The target was an antitoxin Xre/MbcA/ParS-like toxin-binding domain-containing protein from Bacteroidota. The site was a mostly helical surface, together with nearby loops and the C-terminus, and the binder was an antibody Fv. All structures and changes in binding described here came from computation, and none was measured.

Target sequence: MIKLEQYYPGDEEWTAFSTLYRSMPQLAVLTELKNRFLDESLVYVIVGIVGDAALAWAERKIPALDHLRPVDCVGNTGLERRLKTMLMRMG

Starting Fv: VH: EVQLVQSGAEVKKPGASVKVSCKASGYTFTDYVMHWVRQAPGQGLEWIGYIRPSTGVPTYRRKFQGRVTMTADTSTSTVYMELSSLRSEDTAVYYCARGPSIDETTWALDYWGQGTLVTVSS VL: DVQVTQSPSSLSASVGDRVTITCRSSQSSRNRVFNNILSWYLHKPGKAPQLLIYEVSNRASGVPDRFSGSGSGTDFTLTISSLQPEDFATYYCQQKEIGSATFGQGTKVEIK

The predicted pose of the binder on its target:
Amino acid sequence: MIKLEQYYPGDEEWTAFSTLYRSMPQLAVLTELKNRFLDESLVYVIVGIVGDAALAWAERKIPALDHLRPVDCVGNTGLERRLKTMLMRMG
Amino acid sequence: EVQLVQSGAEVKKPGASVKVSCKASGYTFTDYVMHWVRQAPGQGLEWIGYIRPSTGVPTYRRKFQGRVTMTADTSTSTVYMELSSLRSEDTAVYYCARGPSIDETTWALDYWGQGTLVTVSS
Amino acid sequence: DVQVTQSPSSLSASVGDRVTITCRSSQSSRNRVFNNILSWYLHKPGKAPQLLIYEVSNRASGVPDRFSGSGSGTDFTLTISSLQPEDFATYYCQQKEIGSATFGQGTKVEIK
């Protein structure tokens, strides 16, 4: 089974994609997610796609992540690439 | 049962605007993206853009940027597409179509509205 | 935007025939993340389009097994193993890209 991180196009492509979300309105959930995710580019994209439910969503097991939670991807380069790839395929 | 029901046919003059509605039922409205696709007479399908009802944030094909506005009303489970500065080449059947949920990466338009004919003529 | 070209533009066939339609997309480095996000639709005049295949090869619910999809990279194929009377229609592929998606120009399958 091919994992999503194998489709990751590279950091330049992620940066370009995430820039689309940096002008999103500041929501209270954004501050809390910054405490959970060290990479702020991930936070902006997650809030931009999911909205107010982003905190609860980040704690859910997601089938596209092989039933990992988005918060479980923090601190592992491969799993962070899996999460980034998932988000790019959503947007 | 998932259903997407669109507003009725419209006849417009060049330069006017049209707003087409798409009312969703049978699923959790804010969990899924809503797309708009059109087909002009004798032409193929053309993707216009989508809106995420959960955030109210649309994404438009560059060709339509500046002329199209998509909105969502979560209280009525309805998505709207407004196209302004109409031209004769905007004559088409306009479809709403449900895209993937916020938990999926599959890009598949699995349920479609019945279509709304918009005719632009002088 | 990515360019998506179907071949042929039209074909004539008889009930029972095997039909093959191809879809080729242009390539960019950003499209690598979407290579397997290709879907196929059936469209008859006066009706809404119908999803047949998603993610290259997965049949949508209720779609008969005579429909199959295959391919990788930039080249994809829809096959109808034994054409039925209800299969005369126009078929479209769609390729996902960043913040966008592009339909092929369509392939009309007509009765011979």
């Amino acid at each position: 089974m091919i994992k999503l991180e194998q489709y990751y196009p590279g950091d330049e492509e992620w940066t370009a994609f995430s820039t689309l979300y940096r002008s999103m309105p500041q929501l209270a959930v954004l501050t809390e997610l910054k405490n959970r995710f060290l990479d702020e580019s991930l936070v902006y994209v997650i809030v931009g796609i999911v909205g107010d439910a982003a905190l609860a969503w980040a704690e859910r097991k997601i089938p596209a992540l092989d039933h990992l939670r988005p918060v479980d991807c923090v601190g592992n380069t491969g799993l962070e690439r899996r999460l980034k790839t998932m988000l790019m395929r959503m947007g | 049962e998932v259903q997407l029901v669109q507003s009725g046919a419209e006849v417009k003059k060049p330069g006017a605007s049209v707003k087409v509605s798409c009312k969703a039922s049978g699923y959790t409205f804010t969990d899924y993206v809503m797309h708009w696709v059109r087909q002009a007479p004798g032409q193929g399908l053309e993707w216009i853009g989508y809106i995420r009802p959960s955030t109210g944030v649309p994404t438009y094909r560059r060709k339509f940027q500046g002329r199209v506005t998509m909105t969502a009303d979560t209280s009525t489970s309805t998505v709207y597409m407004e196209l302004s500065s109409l031209r004769s080449e905007d004559t088409a059947v306009y479809y709403c179509a449900r895209g993937p949920s916020i938990d999926e990466t599959t890009w598949a338009l699995d349920y479609w509205g019945q279509g709304t004919l918009v005719t632009v003529s002088s | 935007d990515v360019q998506v070209t179907q071949s042929p533009s039209s074909l004539s066939a008889s009930v029972g025939d095997r039909v093959t339609i191809t879809c080729r997309s242009s390539q960019s480095s950003r499209n690598r993340v979407f290579n397997n996000i290709l879907s196929w639709y059936l469209h008859k005049p006066g009706k809404a389009p119908q999803l047949l295949i998603y993610e290259v090869s997965n049949r949508a619910s209720g779609v008969p097994d005579r429909f199959s999809g295959s391919g990788s990279g930039t080249d994809f194929t829809l096959t109808i193993s034994s054409l039925q009377p209800e299969d005369f229609a126009t078929y479209y592929c769609q390729q996902k890209e960043i913040g966008s998606a592009t339909f092929g120009q369509g392939t009309k399958v007509e009765i011979k």

Residues were numbered sequentially along each chain rather than by an antibody scheme. Binder residues were labelled VH or VL, and those with no chain label belonged to the target.

The first mutant was VL p.Ser29Met, in CDR-L1, where the serine formed a hydrogen bond with target Glu13. The swap was predicted to be neutral, and the starting design remained the current lead. Methionine, lacking the hydroxyl, found no lasting contact, which suggested that the bond to Glu13 had contributed little.

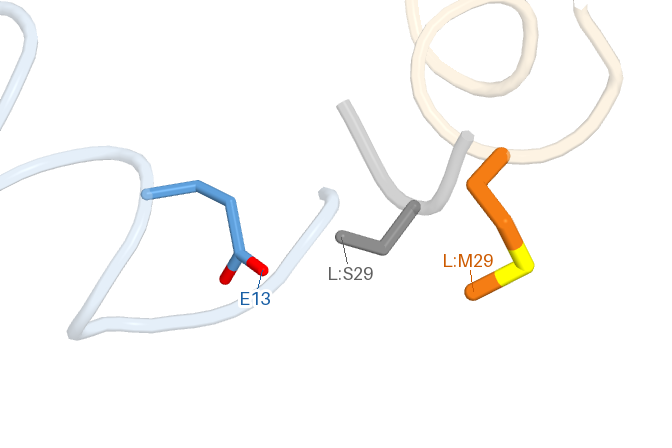
VL p.Ser29Met near target Glu13, with the old side chain in gray, the new one in orange and the target in blue. These views use one predicted model apiece and draw its polar contacts as dashes; the discussion ignores those that don't recur across predictions.

In the same loop, VL p.Asn35Tyr replaced an asparagine that had no persistent contact with the target. Predicted affinity rose, and this mutant became the current lead. The tyrosine lay against Tyr7, while the neighboring VL Asn36 lost its hydrogen bond to Arg89. Bringing aromatic surfaces together probably gained more than that polar contact had supplied.

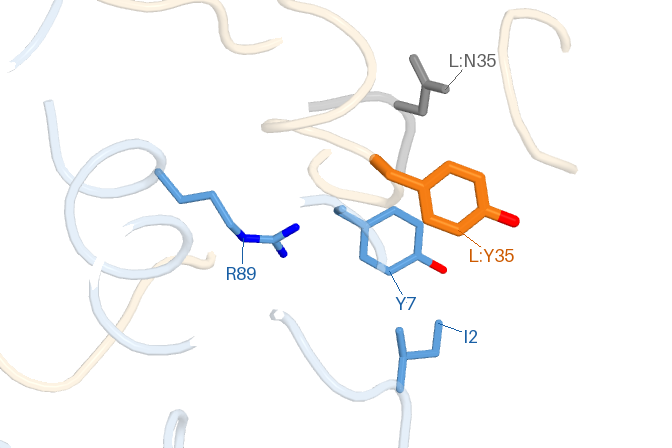
VL p.Asn35Tyr with target Ile2, Tyr7 and Arg89.

VH p.Arg52Val altered a CDR-H2 arginine that rested on Ile49 and hydrogen-bonded to the backbone of Met90. It ranked worse than the current lead and was dropped. Valine still touched Ile49 but could not make the hydrogen bond, a likely cause of the decline. Elsewhere, VH Thr55 met Gly51, while VL Arg32 lost its packing with Pro9 and VL Val33 its packing with Arg89.

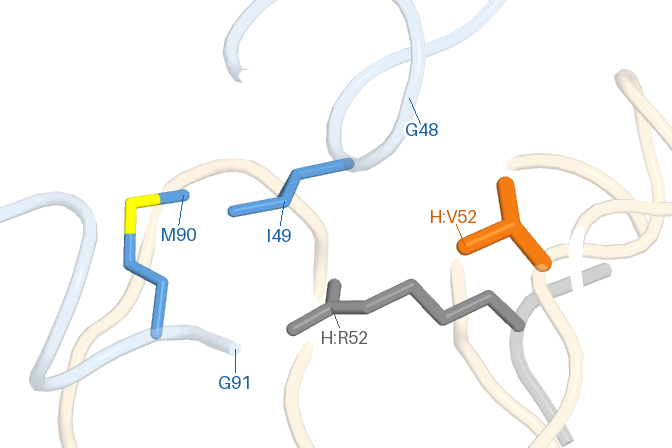
VH p.Arg52Val with target Gly48, Ile49, Met90 and Gly91.

VL p.Val33Phe enlarged a CDR-L1 valine that nestled among Pro9, Met88 and Arg89 and bonded to Arg89 through its own backbone. The swap was computed to be unfavorable and was not kept. Phenylalanine only grazed Tyr7 and Arg89, and VL Arg32 and VL Tyr35 came away from Pro9 and Tyr7, respectively. The ring was probably too large for the space and displaced the loop, a cost that a new salt bridge from VL Glu55 to Arg89 did not cover.

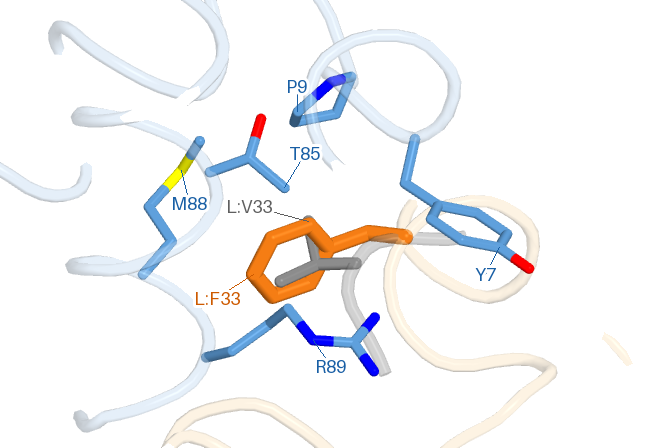
VL p.Val33Phe with target Tyr7, Pro9, Thr85, Met88 and Arg89.

One position earlier, VL p.Arg32Trp exchanged an arginine that leaned on Pro9. Predicted binding was essentially unchanged, so the current lead stood. Tryptophan settled against Tyr7 instead, and VL Val33 no longer packed against Arg89. The gains and losses appeared to cancel.

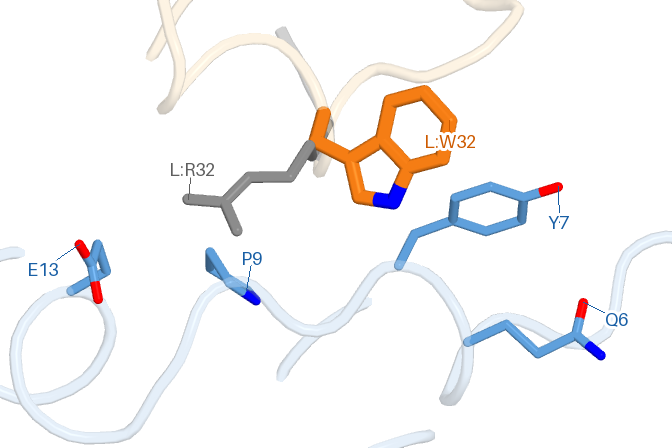
VL p.Arg32Trp with target Gln6, Tyr7, Pro9 and Glu13.

VL p.Phe34Arg put a charged side chain in place of a CDR-L1 ring lying against Arg89. This mutant ranked about level with the current lead and was not carried forward. The new arginine hydrogen-bonded to the backbone of Met88, and VL Arg32 lost touch with Pro9. The polar contact may have offset the missing packing.

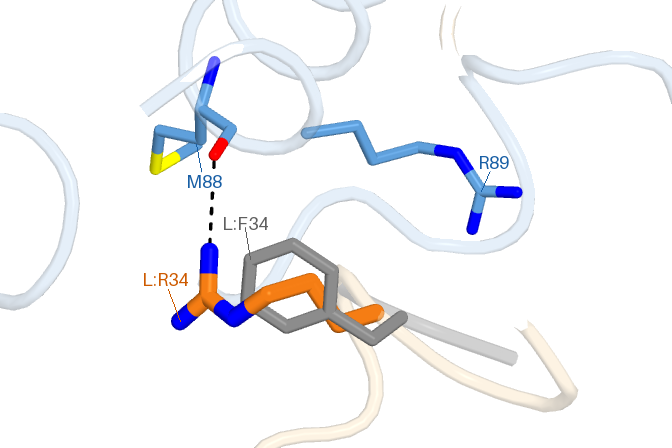
VL p.Phe34Arg with target Met88 and Arg89.

In CDR-H2, VH p.Val57Arg lengthened a side chain that touched Met24. Predicted binding was improved, and the swap joined VL Tyr35 in the current lead. Arginine lay along Tyr21 and hydrogen-bonded to the backbone of Leu20. Its reach and polar tip likely explained the gain, since arginine can cover an aromatic ring while donating to a carbonyl, and valine's side chain cannot.

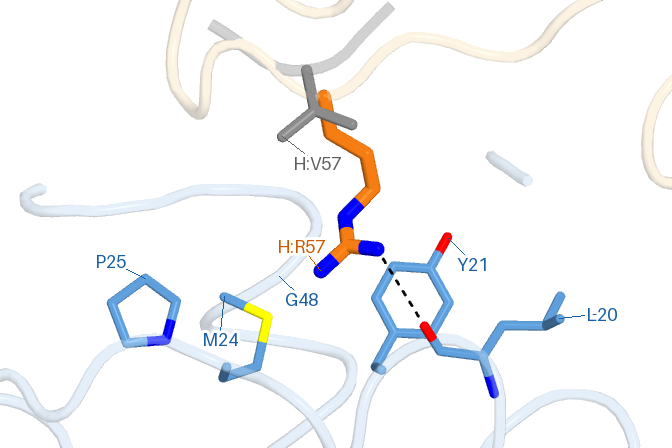
VH p.Val57Arg with target Leu20, Tyr21, Met24, Pro25 and Gly48.

VL p.Phe34Tyr added a hydroxyl to the ring that rested on Arg89. Predicted affinity fell, and phenylalanine was retained. Tyrosine contacted Met88 and Arg89 and bonded to the Met88 backbone, but VL Ile98 in CDR-L3 separated from Phe17. The local contacts did not explain the decline, though that more distant loss may have contributed.

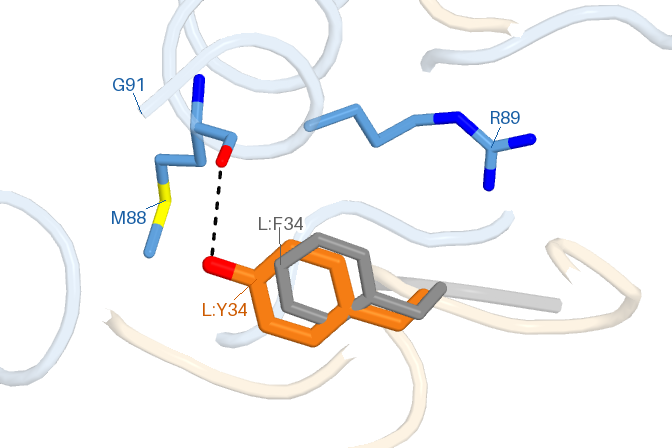
VL p.Phe34Tyr with target Met88, Arg89 and Gly91.

VH p.Arg52Leu replaced the arginine that spanned Ile49 and the Met90 backbone. The swap was predicted to be strongly deleterious and was discarded. Leucine kept only the Ile49 contact, and VH Trp107 lost its hold on Met90 and the Arg89 backbone. A purely hydrophobic side chain here seemed unable to secure the target's C-terminal end.

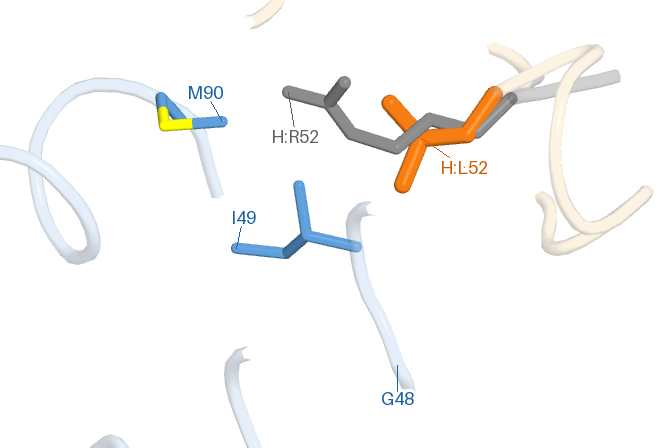
VH p.Arg52Leu with target Gly48, Ile49 and Met90.

In CDR-H3, VH p.Trp107Phe shrank a residue that packed against Met90 and hydrogen-bonded to the backbone of Arg89. The computed effect was neutral, and the current lead kept tryptophan. Phenylalanine made no sustained contact, VH Ile102 lost its backbone bond to Trp57, and VL Val33 left Pro9. VH Thr105 may have compensated, trading its packing against Arg89 for a backbone bond to that residue and contacts with Leu4 and Ala64.

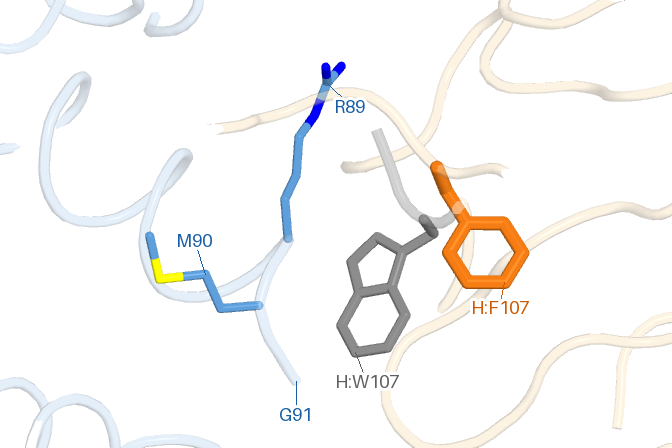
VH p.Trp107Phe with target Arg89, Met90 and Gly91.

VH p.Arg52Ala cut the side chain that engaged Ile49 and Met90 down to a methyl group. Predicted binding was reduced, so the mutant was set aside. Alanine held neither partner, and hydrogen bonds disappeared between VH Tyr50 and Gly91, VH Ser54 and Ile49, and VH Ile102 and Trp57, although VL Lys96 gained contact with Arg89. The arginine appeared to support the surrounding contacts as well as its own.

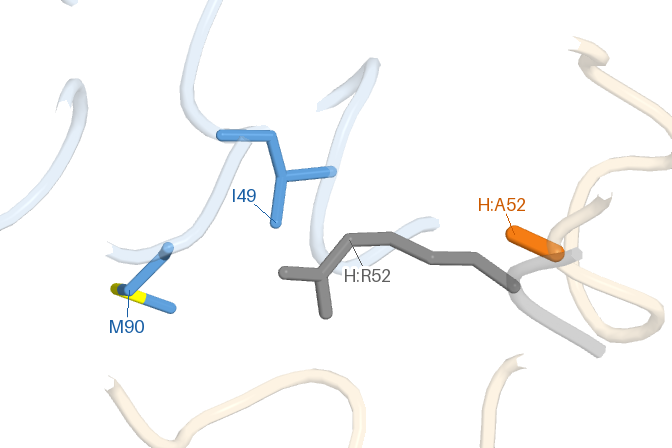
VH p.Arg52Ala with target Ile49 and Met90.

VL p.Ile37Asp introduced an acid where a CDR-L1 isoleucine pressed against Arg89. The swap was computed to be favorable and entered the current lead alongside VL Tyr35 and VH Arg57. Aspartate itself scarcely reached Arg89. However, VH Thr105 gained a backbone bond to Arg89 and VL Ile98 met Met88, while VH Tyr50 lost its bond to Gly91. A negative charge near the arginine, or the adjustments around it, may have helped, but the direct contact did not account for the gain.

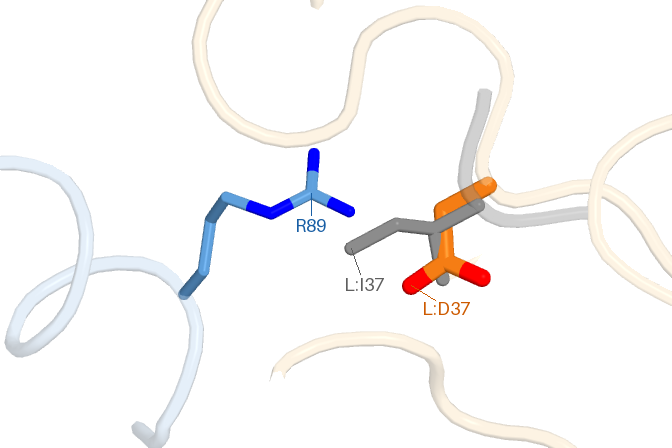
VL p.Ile37Asp with target Arg89.

VH p.Thr105Trp changed a CDR-H3 threonine that touched Met86 and Arg89 and bonded to Arg89 through both backbone and side chain. The mutant ranked worse and was not adopted. Tryptophan contacted Leu4, Ala64 and Arg89 and kept the backbone bond, but gave up Met86 and the side-chain bond. VL Asp37 formed a salt bridge with Arg89, whereas VH Thr55 left Ile49 and VH Ile102 lost its bond to Trp57. A small hydroxyl-bearing residue probably fitted here better than a broad ring.

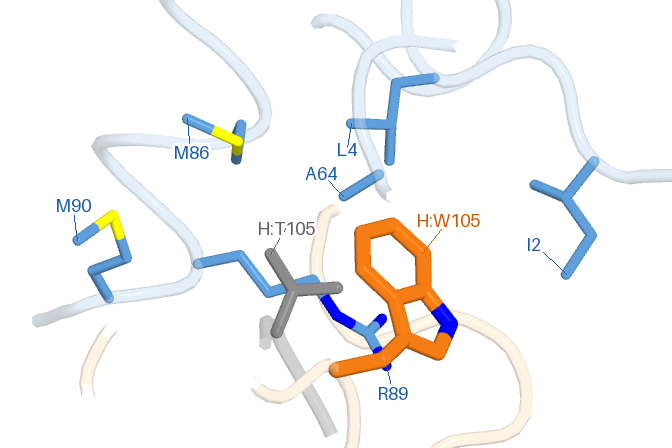
VH p.Thr105Trp with target Ile2, Leu4, Ala64, Met86, Arg89 and Met90.

VH p.Arg52Asp reversed the charge of a residue that now packed against both Ile49 and Met90 while bonding to the Met90 backbone. Predicted affinity fell sharply, and the current lead was kept. Aspartate had no stable partner, VH Thr55 lost Ile49, and VH Arg57 lost Leu20 and Tyr21. New contacts with Met90 from VH Tyr50 and VH Ile102 did not make up the difference. A short carboxylate cannot donate to a backbone carbonyl, and it likely unsettled much of CDR-H2.

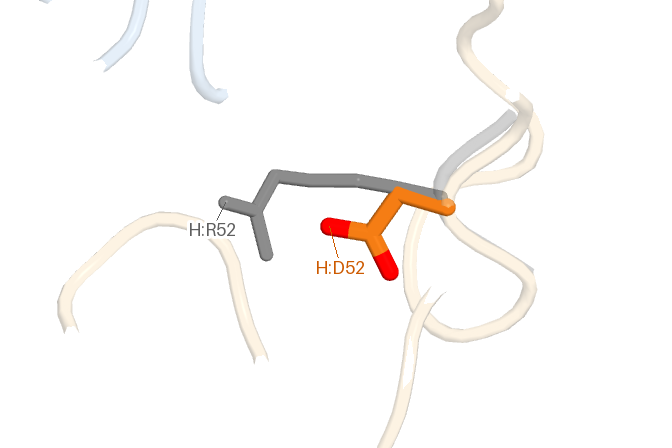
VH p.Arg52Asp, with the old binder laid onto the new pose and no target residue drawn.

VH p.Arg52Ile put a branched hydrocarbon in place of the same arginine, at Ile49 and Met90. It was predicted to be deleterious and was dropped. Isoleucine retained Ile49 but not Met90. Other contacts were reshuffled: VL Asp37 gained a salt bridge with Arg89, for example, while VL Val33 left Met88 and VL Lys96 lost its bond to Gly91. As with valine and leucine, touching Ile49 alone seemed insufficient.

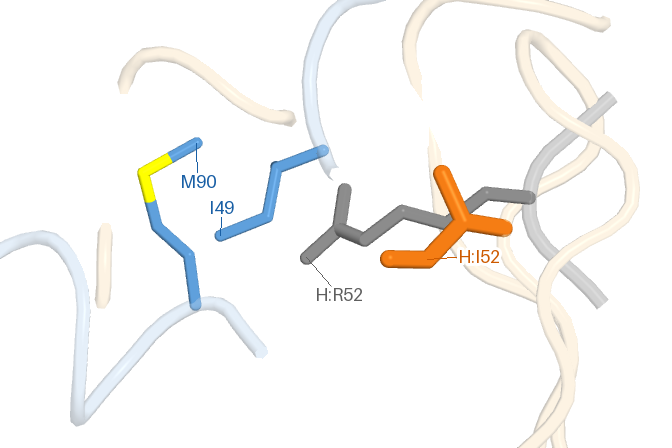
VH p.Arg52Ile with target Ile49 and Met90.

VH p.Trp107Gln substituted a flexible amide for the indole that covered Met90 and bonded to the Arg89 backbone. Predicted binding was reduced, and tryptophan stayed. Glutamine only brushed Arg89, and VL Gly99 lost its backbone pairing with Gly91, although VH Tyr50 gained contacts there. Since phenylalanine had been tolerated without the hydrogen bond, aromatic bulk may have mattered more than a donor, perhaps by supporting the neighboring loops.

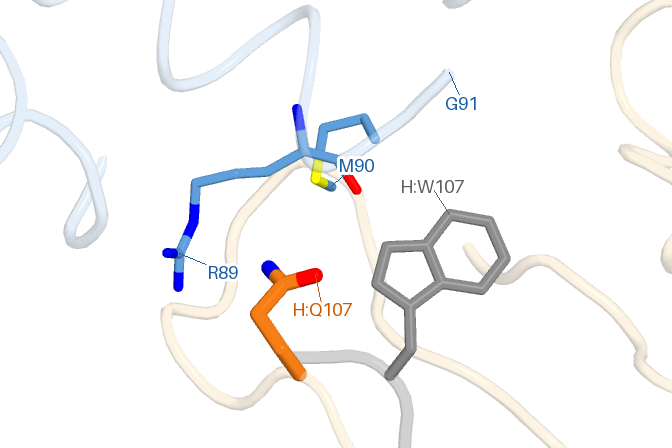
VH p.Trp107Gln with target Arg89, Met90 and Gly91.

VH p.Arg52Gly removed the whole side chain that met Ile49 and Met90. The swap was computed to be unfavorable and was not retained. Glycine made no lasting contact, VH Thr55 came off Ile49, and VH Thr105 lost its hydrogen bonds to Arg89. The missing link to Met90, common to every swap at this position, was again the likeliest cause.

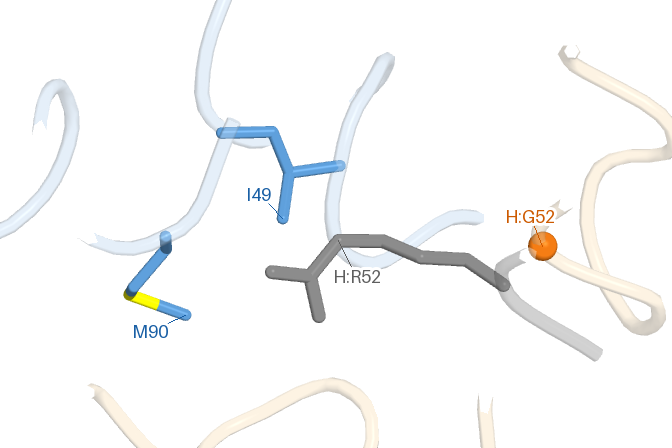
VH p.Arg52Gly with target Ile49 and Met90.

The best design overall combined VH p.Val57Arg with VL p.Asn35Tyr/p.Ile37Asp. It ranked far better than the starting Fv, and its interface was predicted with confidence.

Final Fv: VH: EVQLVQSGAEVKKPGASVKVSCKASGYTFTDYVMHWVRQAPGQGLEWIGYIRPSTGRPTYRRKFQGRVTMTADTSTSTVYMELSSLRSEDTAVYYCARGPSIDETTWALDYWGQGTLVTVSS VL: DVQVTQSPSSLSASVGDRVTITCRSSQSSRNRVFYNDLSWYLHKPGKAPQLLIYEVSNRASGVPDRFSGSGSGTDFTLTISSLQPEDFATYYCQQKEIGSATFGQGTKVEIK

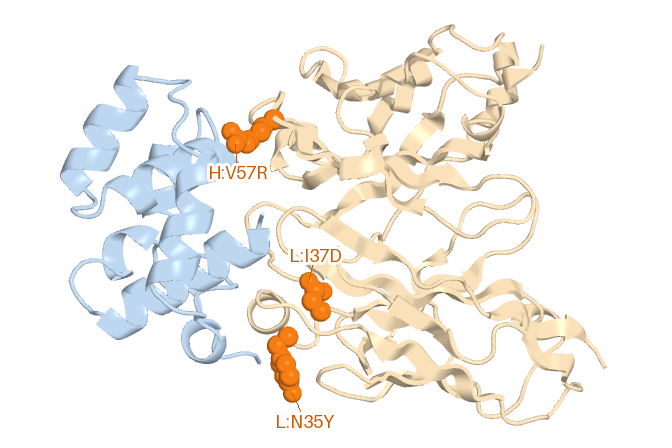
The whole final complex, with the target in pale blue, the binder in pale orange and the side chains that differ from the start as orange spheres.

Taken together, the predictions favored a binder that surrounded the target's C-terminal stretch, Met88 to Gly91, with close packing and hydrogen bonds to its backbone. The clearest preference was for arginine at VH 52, long enough to lie across Ile49 and Met90 and able to donate to the Met90 backbone. Nearby, they favored a small polar threonine at VH 105, an aromatic residue at VH 107, a compact valine at VL 33, and aspartate over isoleucine at VL 37, near Arg89. Beyond this core they rewarded side chains that reached the target's tyrosines, with VL Tyr35 on Tyr7 and VH Arg57 on Tyr21 and the Leu20 backbone. VH Ile102 on Trp57, VH Asp103 paired with Arg60, and VL Ile98 on Phe17 and Met88 also formed part of the modelled interface, but were never varied.

The swaps tried at VL 29 and VL 32 made little predicted difference, and VL 34 accepted arginine in place of phenylalanine. The predictions argued against small, aliphatic or acidic residues at VH 52, especially leucine and aspartate, and against large rings at VL 33 or VH 105, glutamine at VH 107 and tyrosine at VL 34.